# A nanobody against a MarR-type protein

The target is an HTH marR-type domain-containing protein from Eubacteriales.

Target sequence: MYSSEQLGDLLIAINKELKTKIERELKFYGIGMGQLHILMLFYAHSGETFSQNDIVKLLNIDKGNISRSIMKLQDKEYLEQVPTNSKTYRLSEQGIVLKTEIMSKFNTLHQAMILDIGQNELKQTVLTLSQILKNLEVF

Starting nanobody, numbered sequentially along the chain: EVQLVESGGGLVQPGGSLRLSCAASGGTSGLNIMGWFRQAPGKEREFVAAINTKNGEAAYADSVKGRFTISADNSKNTAYLQMNSLKPEDTAVYYCAKLGFFSLPDWGQGTLVTVSS

Here is the predicted structure of the unmutated complex.
């Protein structure tokens, strides 16, 4: 059981467990967290296109890591170059299907996370964690 | 639960300017990637601009580069889209989005921008 003075240790433990569970879900599709970070940019609208430079800027991740992750997503046929502009990428049809499947698995994980937590308790928890995040961001 | 509220839309003449705002509420300040999308009548929603709110880096659709500027004010949990040199082709409902990592994006209700002479 964590005390209020151990809040930081608790947040670290939760993040580690969540990352582990997410990575297990992604492994089935042959991708990891690096590929997921890139895919999240395309999840707002399946017709979106981004250049590699756009992706580097928005994710603030090393250019070499982005390049390798794009290559893996192309090899898995989840991402494809736009025919009229070879420097930009979009989700393939398989990438659009992957979005649906990943979001379904993440919803299942979410439901497991909130098991036996009352709605009012969950709402208050989110508000409190949001304030903690804001405090850290302005530090 | 995050709520996004767009404002600043309106009627403007070609060559004019508007500034859209997207205020986030619901007790969150973690707006790492905020985006603007638009949907013209009878067309699919399309990407306009996005910003990483932690480092200020931005990406733009080719059709708006040099004319639109996205920015963020984390103290107000607000993202802005400054739209200059507006064209009739920019007429659309503009939607703000907060991109999720573990969940689908949160979307605002939209604000209408009409550019006509």
């Amino acid at each position: 059981m964590y005390s209020s003075e151990q809040l930081g240790d608790l947040l670290i433990a939760i993040n580690k467990e969540l990352k582990t569970k997410i990575e297990r879900e992604l492994k089935f599709y042959g991708i990891g967290m690096g590929q997921l970070h890139i895919l999240m940019l395309f999840y707002a609208h399946s017709g979106e296109t981004f250049s590699q430079n756009d992706i580097v800027k928005l994710l603030n991740i090393d250019k070499g890591n982005i390049s390798r992750s794009i290559m893996k997503l192309q090899d898995k046929e989840y991402l494809e170059q736009v025919p009229t502009n070879s420097k930009t990428y979009r989700l393939s049809e398989q990438g659009i299907v992957l979005k649906t499947e990943i979001m379904s698995k993440f919803n299942t994980l979410h439901q497991a996370m909130i098991l036996d937590i009352g709605q009012n308790e969950l709402k208050q928890t989110v508000l409190t964690l949001s304030q903690i995040l804001k405090n850290l961001e302005v530090f | 639960e995050v709520q996004l509220v767009e404002s600043g839309g309106g009627l403007v003449q070609p060559g004019g300017s508007l500034r859209l705002s997207c205020a986030a509420s619901g007790g969150t300040s973690g707006l790492n990637i905020m985006g603007w999308f638009r949907q013209a009548p009878g067309k699919e929603r399309e990407f306009v601009a996005a910003i990483n709110t932690k480092n200020g880096e931005a990406a733009y659709a080719d059709s708006v580069k040099g004319r639109f500027t996205i920015s963020a004010d984390n103290s107000k949990n607000t993202a802005y889209l400054q739209m200059n040199s507006l064209k009739p082709e920019d007429t659309a409902v503009y939607y703000c989005a907060k991109l999720g990592f573990f969940s689908l994006p949160d979307w605002g209700q939209g604000t209408l921008v009409t550019v006509s002479s």

All structures described here, and all gains, losses and ties, are computed rather than measured.

## 1. Position 105

Replacing the binder's proline 105 with glutamine, in CDR3, greatly reduces predicted binding. Pro105 rests against target Ala44, whereas glutamine finds no lasting partner. Binder Phe102 also loses target His110, and new contacts with target Tyr43 and Asn60 do not compensate. Proline probably supplies both a compact nonpolar surface and a restraint on the loop, and it is retained.

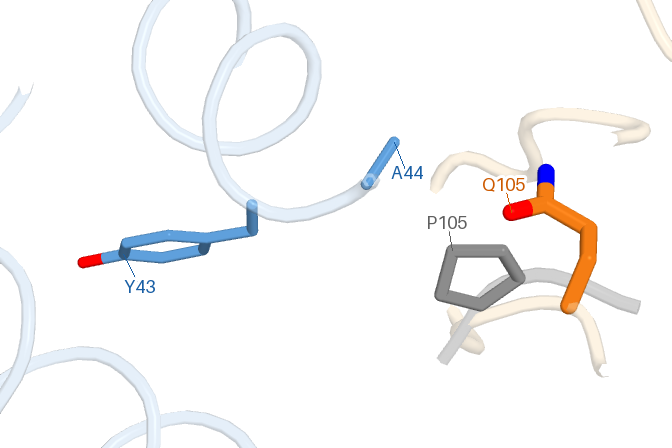
Proline 105 to glutamine near target Tyr43 and Ala44, with the old side chain gray, the new one orange and target residues blue. These views use one predicted model apiece and draw its polar contacts as dashes; the text goes by what most predictions agree on, which may be fewer bonds.

## 2. Positions 57 and 102

With glutamate 57 to aspartate in CDR2 and phenylalanine 102 to tyrosine in CDR3, predicted affinity falls. Either acid lies against target Lys57. Phe102 occupies a largely hydrophobic site formed by target Leu18, Ile22, Phe106, Leu109, His110 and Met113. Tyrosine keeps only Ile22 and Phe106 and shifts toward Met33 and Leu36, while binder Phe101 loses Leu36. The hydroxyl may be costly to bury, although its effect is not isolated. The parent sequence stands.

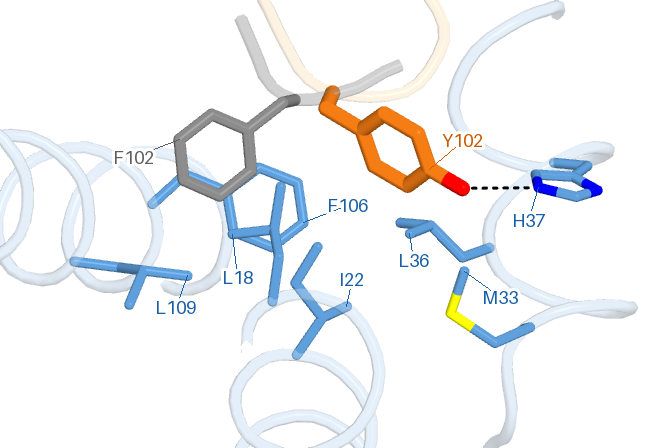
Phenylalanine 102 to tyrosine among target Leu18, Ile22, Met33, Leu36 and Phe106.

## 3. Position 52

The modelled interface deteriorates sharply on changing asparagine 52 to alanine in CDR2. Asn52 lies against target Leu58 and hydrogen-bonds to its backbone. Alanine's methyl group cannot form that bond, and the variant cannot be placed reliably on the target. This suggests that the amide, which is kept, helps fix the binder's orientation.

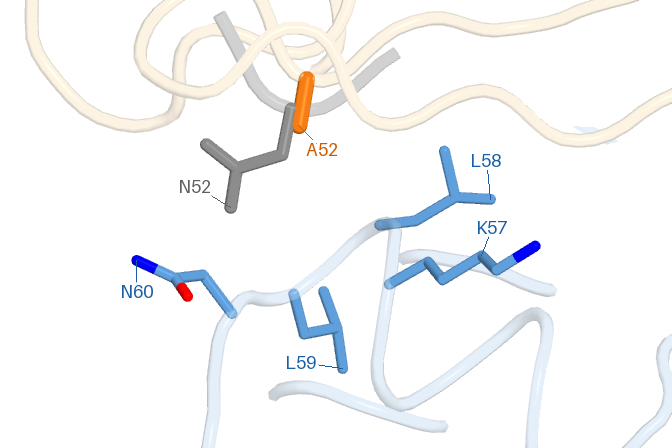
Asparagine 52 to alanine beside target Lys57, Leu58, Leu59 and Asn60.

## 4. Positions 27 and 30

Two CDR1 replacements, glycine 27 to aspartate and glycine 30 to leucine, lower predicted affinity steeply. In the parent sequence, the Gly27 backbone hydrogen-bonds to target Ser130, and Gly30 grazes target Leu133. The variant has no dependable bound arrangement. Added side chains may crowd the target or restrict the loop's conformation, but neither can be blamed alone. Both are discarded.

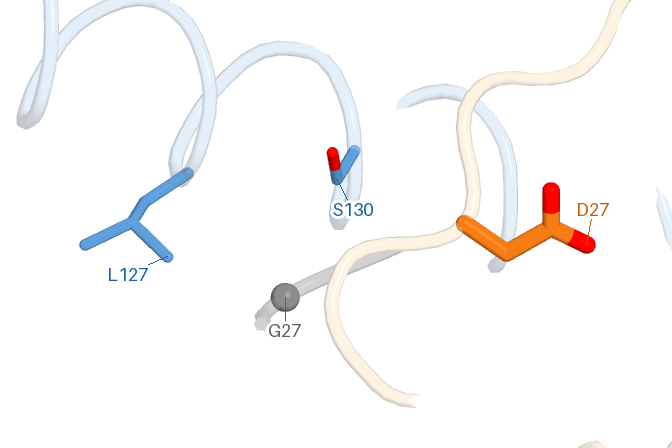
Glycine 27 to aspartate near target Leu127 and Ser130, with the variant superimposed on the parent's pose.

## 5. Position 26

Changing glycine 26 to valine in CDR1 improves predicted binding. Glycine brushes target Leu127, and valine makes a similarly faint contact with target Ser130, so the contacts do not explain the gain. The variant becomes the parent sequence.

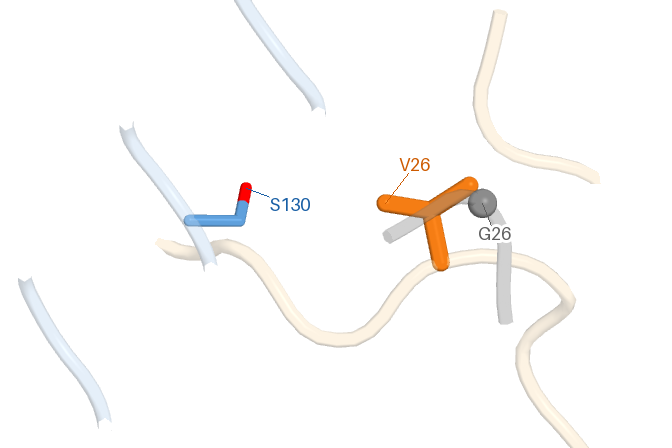
Glycine 26 to valine beside target Ser130.

## 6. Positions 50 and 101

With alanine 50 to leucine in CDR2 and phenylalanine 101 to leucine in CDR3, predicted affinity rises. Binder Leu50 keeps alanine's contact with target Leu58 and also reaches target Phe50, plausibly covering more nonpolar surface. Leu101 retains target Leu36 and His37 but gives up Met33 and Met40.

Elsewhere, binder Leu31 gains target His37 and Leu59, binder Leu104 gains target Lys99, and binder Phe102 loses target Leu18 and Met113. The benefit of this repacking cannot be assigned to either replacement, and both are carried forward.

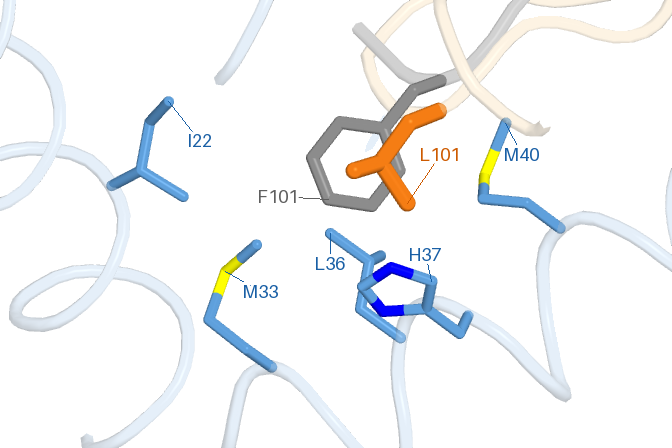
Phenylalanine 101 to leucine near target Met33, Leu36, His37 and Met40.

## 7. Position 103

The CDR3 replacement serine 103 to arginine leaves predicted binding essentially unchanged. Both side chains only skim target Met40 and Met103, neither of which offers arginine a complementary charge. The parent sequence keeps serine.

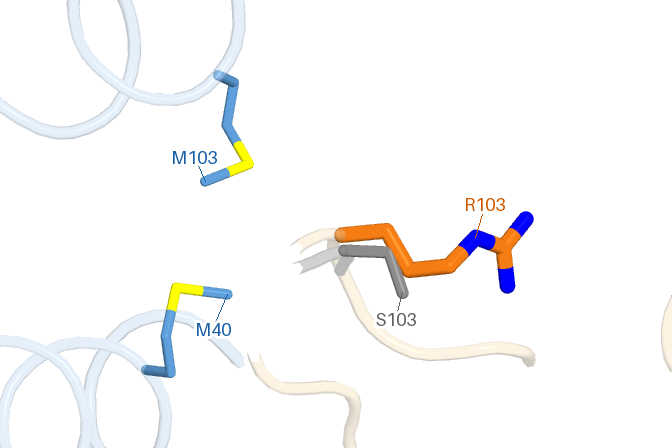
Serine 103 to arginine near target Met40 and Met103.

## 8. Positions 102 and 104

When CDR3 takes phenylalanine 102 to tryptophan and leucine 104 to serine, the modelled interface deteriorates. Tryptophan keeps target Ile22 but trades Met33, Leu36 and Phe106 for Leu18, Leu109 and His110. Leu104 sits against target Lys99 and Met103, whereas serine scarcely reaches the methionine. Binder Leu31 also loses target Leu59. The bulky indole may fit poorly, though the two replacements are not separated. Neither is adopted.

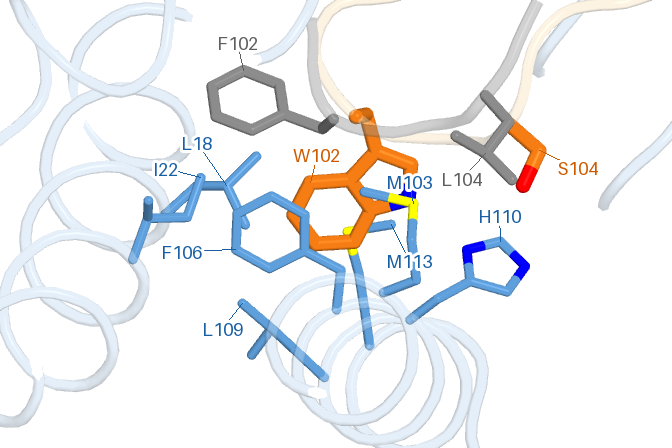
Phenylalanine 102 to tryptophan and leucine 104 to serine, with target Leu18, Ile22, Met103, Phe106 and His110.

## 9. Position 31

After leucine 31 to phenylalanine in CDR1, predicted affinity stays about level. Both residues meet target His37, Met40 and Leu59, and binder Leu101 adds a contact with Met40. This patch appears to accept either hydrophobic shape, and the parent sequence is retained.

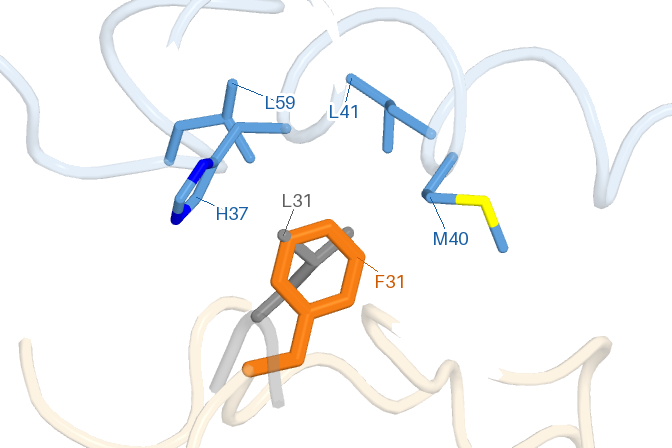
Leucine 31 to phenylalanine beside target His37, Met40, Leu41 and Leu59.

## 10. Positions 26 and 31

Combining valine 26 to glycine with leucine 31 to phenylalanine, both in CDR1, makes little difference to predicted binding. Val26 by now rests on target Ser130. Glycine gives up that contact, but the backbone of binder Thr28 gains a hydrogen bond to the same serine. Phe31 keeps target Met40 and Leu59 without His37, binder Leu101 gains Met40, and binder Asn55 loses target Asn60. These exchanges may cancel, suggesting that valine's advantage depends on context. Val26 and Leu31 stay.

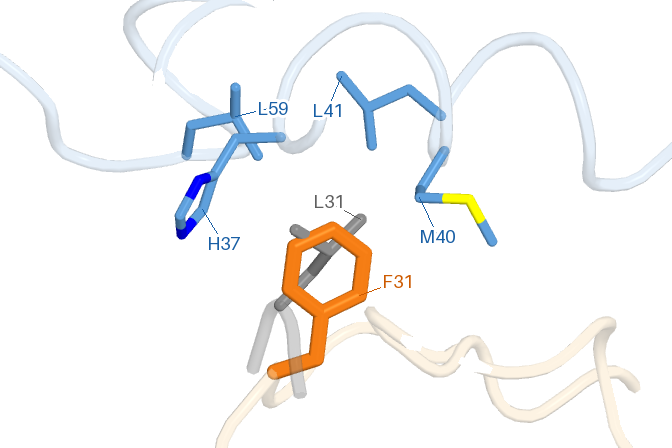
Leucine 31 to phenylalanine, shown with target His37, Met40 and Leu59.

## 11. Positions 30, 100, 102 and 104

This variant joins glycine 30 to valine in CDR1 with glycine 100 to tyrosine, phenylalanine 102 to leucine and leucine 104 to glycine in CDR3, and the modelled interface improves. Leu102 holds target Ile22 and Phe106 while releasing Met33 and Leu36. Val30, Tyr100 and Gly104 make only glancing contact with target His37, Met40 and Met103, respectively.

Farther away, binder Thr28 gains target Leu133, framework Phe37 exchanges target His45 for Tyr43 and Ser46, and binder Leu31 loses target Met40 and Leu59. Since the new side chains add little direct contact, the gain may reflect a reseating of the binder. All four replacements enter the parent sequence, with no separate credit to any.

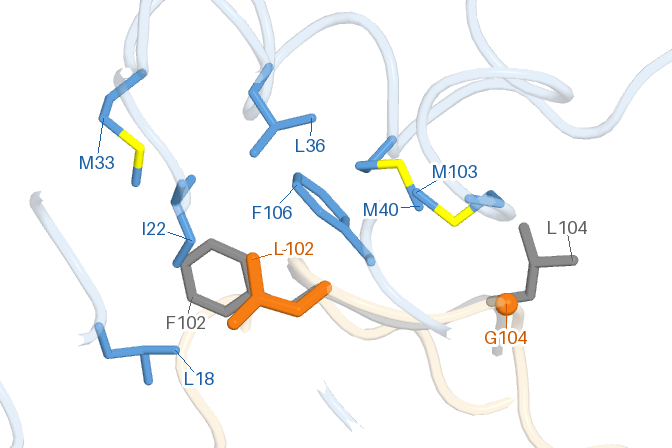
Phenylalanine 102 to leucine and leucine 104 to glycine near target Ile22, Met33, Leu36, Met103 and Phe106.

## 12. Positions 58 and 59

Alanine 58 to isoleucine and alanine 59 to leucine, in CDR2, together reduce predicted binding. Binder position 58 stays marginal, brushing target Lys57 instead of Leu58. The new leucine meets the same target Phe50, Asp54 and Leu58 as alanine does. Framework Phe37 loses target Tyr43, Ser46 and Glu48, while the binder gains contacts with Ala44, His45 and Asn60. The extra bulk may disturb the framework's fit, and both alanines remain.

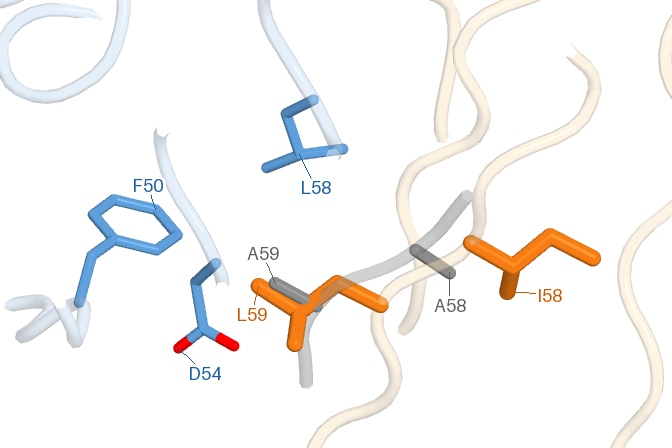
Alanine 58 to isoleucine and alanine 59 to leucine beside target Phe50, Asp54 and Leu58.

## 13. Positions 33, 57, 58 and 100

The replacements are isoleucine 33 to leucine in CDR1, glutamate 57 to tryptophan and alanine 58 to leucine in CDR2, and tyrosine 100 to methionine in CDR3. Predicted affinity falls. Leu33 preserves the contact with target Leu58, and binder positions 58 and 100 touch little before or after. Trp57 keeps target Lys57, adds Leu58 and hydrogen-bonds to Asp54.

However, a negative charge beside the lysine disappears, framework Phe37 trades target Ser46 and Glu48 for Ala44, and framework Phe47 loses its packing against Ser46. These losses may outweigh the local gains. The variant is set aside.

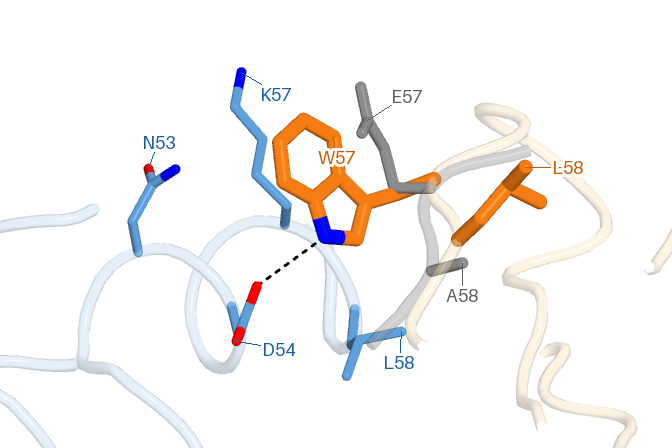
Glutamate 57 to tryptophan and alanine 58 to leucine near target Asn53, Asp54, Lys57 and Leu58.

## 14. Positions 52, 100, 101 and 102

Asparagine 52 to aspartate in CDR2 accompanies tyrosine 100 to leucine, leucine 101 to aspartate and leucine 102 to tyrosine in CDR3, and predicted binding is severely reduced. No trustworthy pose emerges, so any explanation rests on the parent's contacts. Aspartate lacks the amide donor that Asn52 can offer the backbone of target Leu58. Asp101 would bring charge against target Leu36, and Tyr102 a hydroxyl toward target Ile22 and Phe106. Any of these could contribute, and the parent sequence is kept.

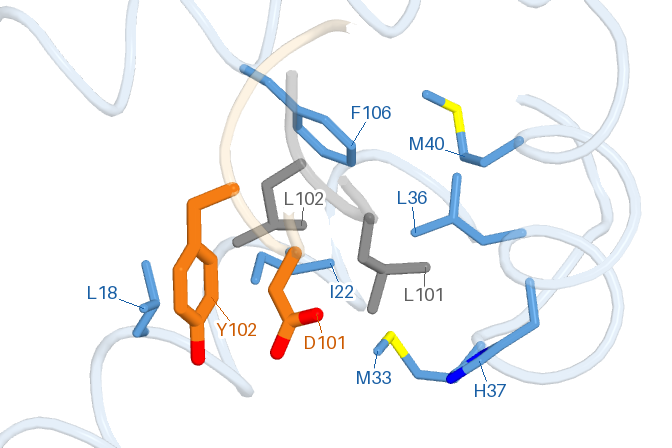
Leucine 101 to aspartate and leucine 102 to tyrosine, overlaid on the parent's pose near target Ile22, Leu36, His37 and Phe106.

## 15. Positions 58, 100, 101 and 102

With alanine 58 to proline in CDR2, plus tyrosine 100 to threonine, leucine 101 to phenylalanine and leucine 102 to tyrosine in CDR3, the modelled interface deteriorates greatly. Pro58 has no stable partner, and position 100 remains peripheral. Phe101 exchanges target His37 for Met33 and Met40, while Tyr102 adds target Leu18.

In the framework, Phe47 loses its backbone hydrogen bond to target Ser46, Phe37 moves from target Tyr43 and Ser46 to Ala44, and Arg45 gains a backbone hydrogen bond to target His45. The larger rings or the proline may shift the binder unfavorably. None of these replacements is retained.

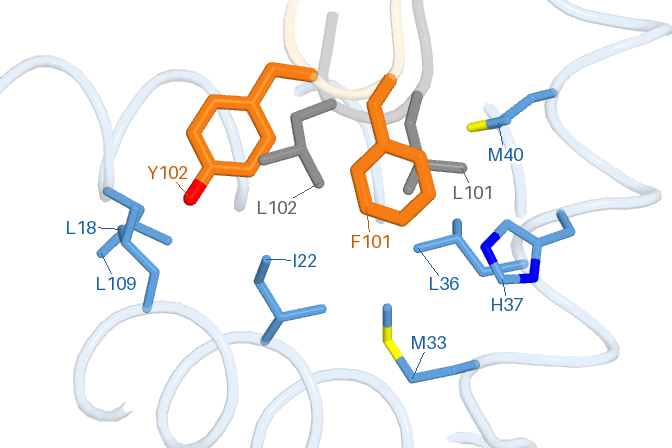
Leucine 101 to phenylalanine and leucine 102 to tyrosine among target Leu18, Ile22, Met33, Leu36 and Met40.

## What the target favors

The best design is variant 11, whose predicted binding is far better than that of the starting nanobody. It has acquired Val26, Val30, Leu50, Tyr100, Leu101, Leu102 and Gly104, and its interface is modelled with confidence.

Final sequence: EVQLVESGGGLVQPGGSLRLSCAASVGTSVLNIMGWFRQAPGKEREFVALINTKNGEAAYADSVKGRFTISADNSKNTAYLQMNSLKPEDTAVYYCAKLYLLSGPDWGQGTLVTVSS

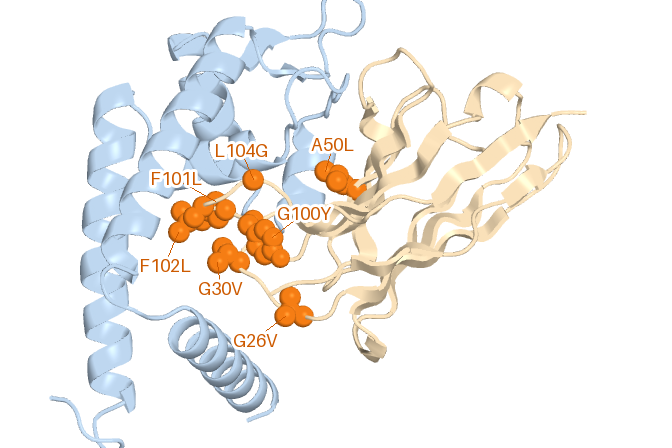
The final complex, with the target pale blue, the binder pale orange and side chains that differ from the start as orange spheres.

In CDR3, the predictions favor medium-sized hydrophobic side chains against the target's helices: Leu99 on Leu41, Leu101 on Leu36 and His37, and Leu102 on Ile22 and Phe106. Every variant with tyrosine or tryptophan at 102 fares worse, although always alongside other replacements. Proline is preferred to glutamine at 105, perhaps for loop shape.

Around target Phe50 and Leu58, they favor nonpolar packing by binder Ile33, Leu50 and Ala59, with the Asn52 amide bonded to the target backbone. The framework also carries the interface: Phe37, Arg45, Phe47 and Trp107 engage the target loop around Tyr43 and Ser46. Binder Thr28 and Lys54 give target Glu137 a hydrogen bond and a salt bridge, though neither position is varied.

The predictions tolerate phenylalanine at binder position 31 and arginine at 103. They argue against removing the Asn52 amide and, less certainly, against charge at 101, bulk at 58 and 59, and local contacts gained at the expense of the framework's fit.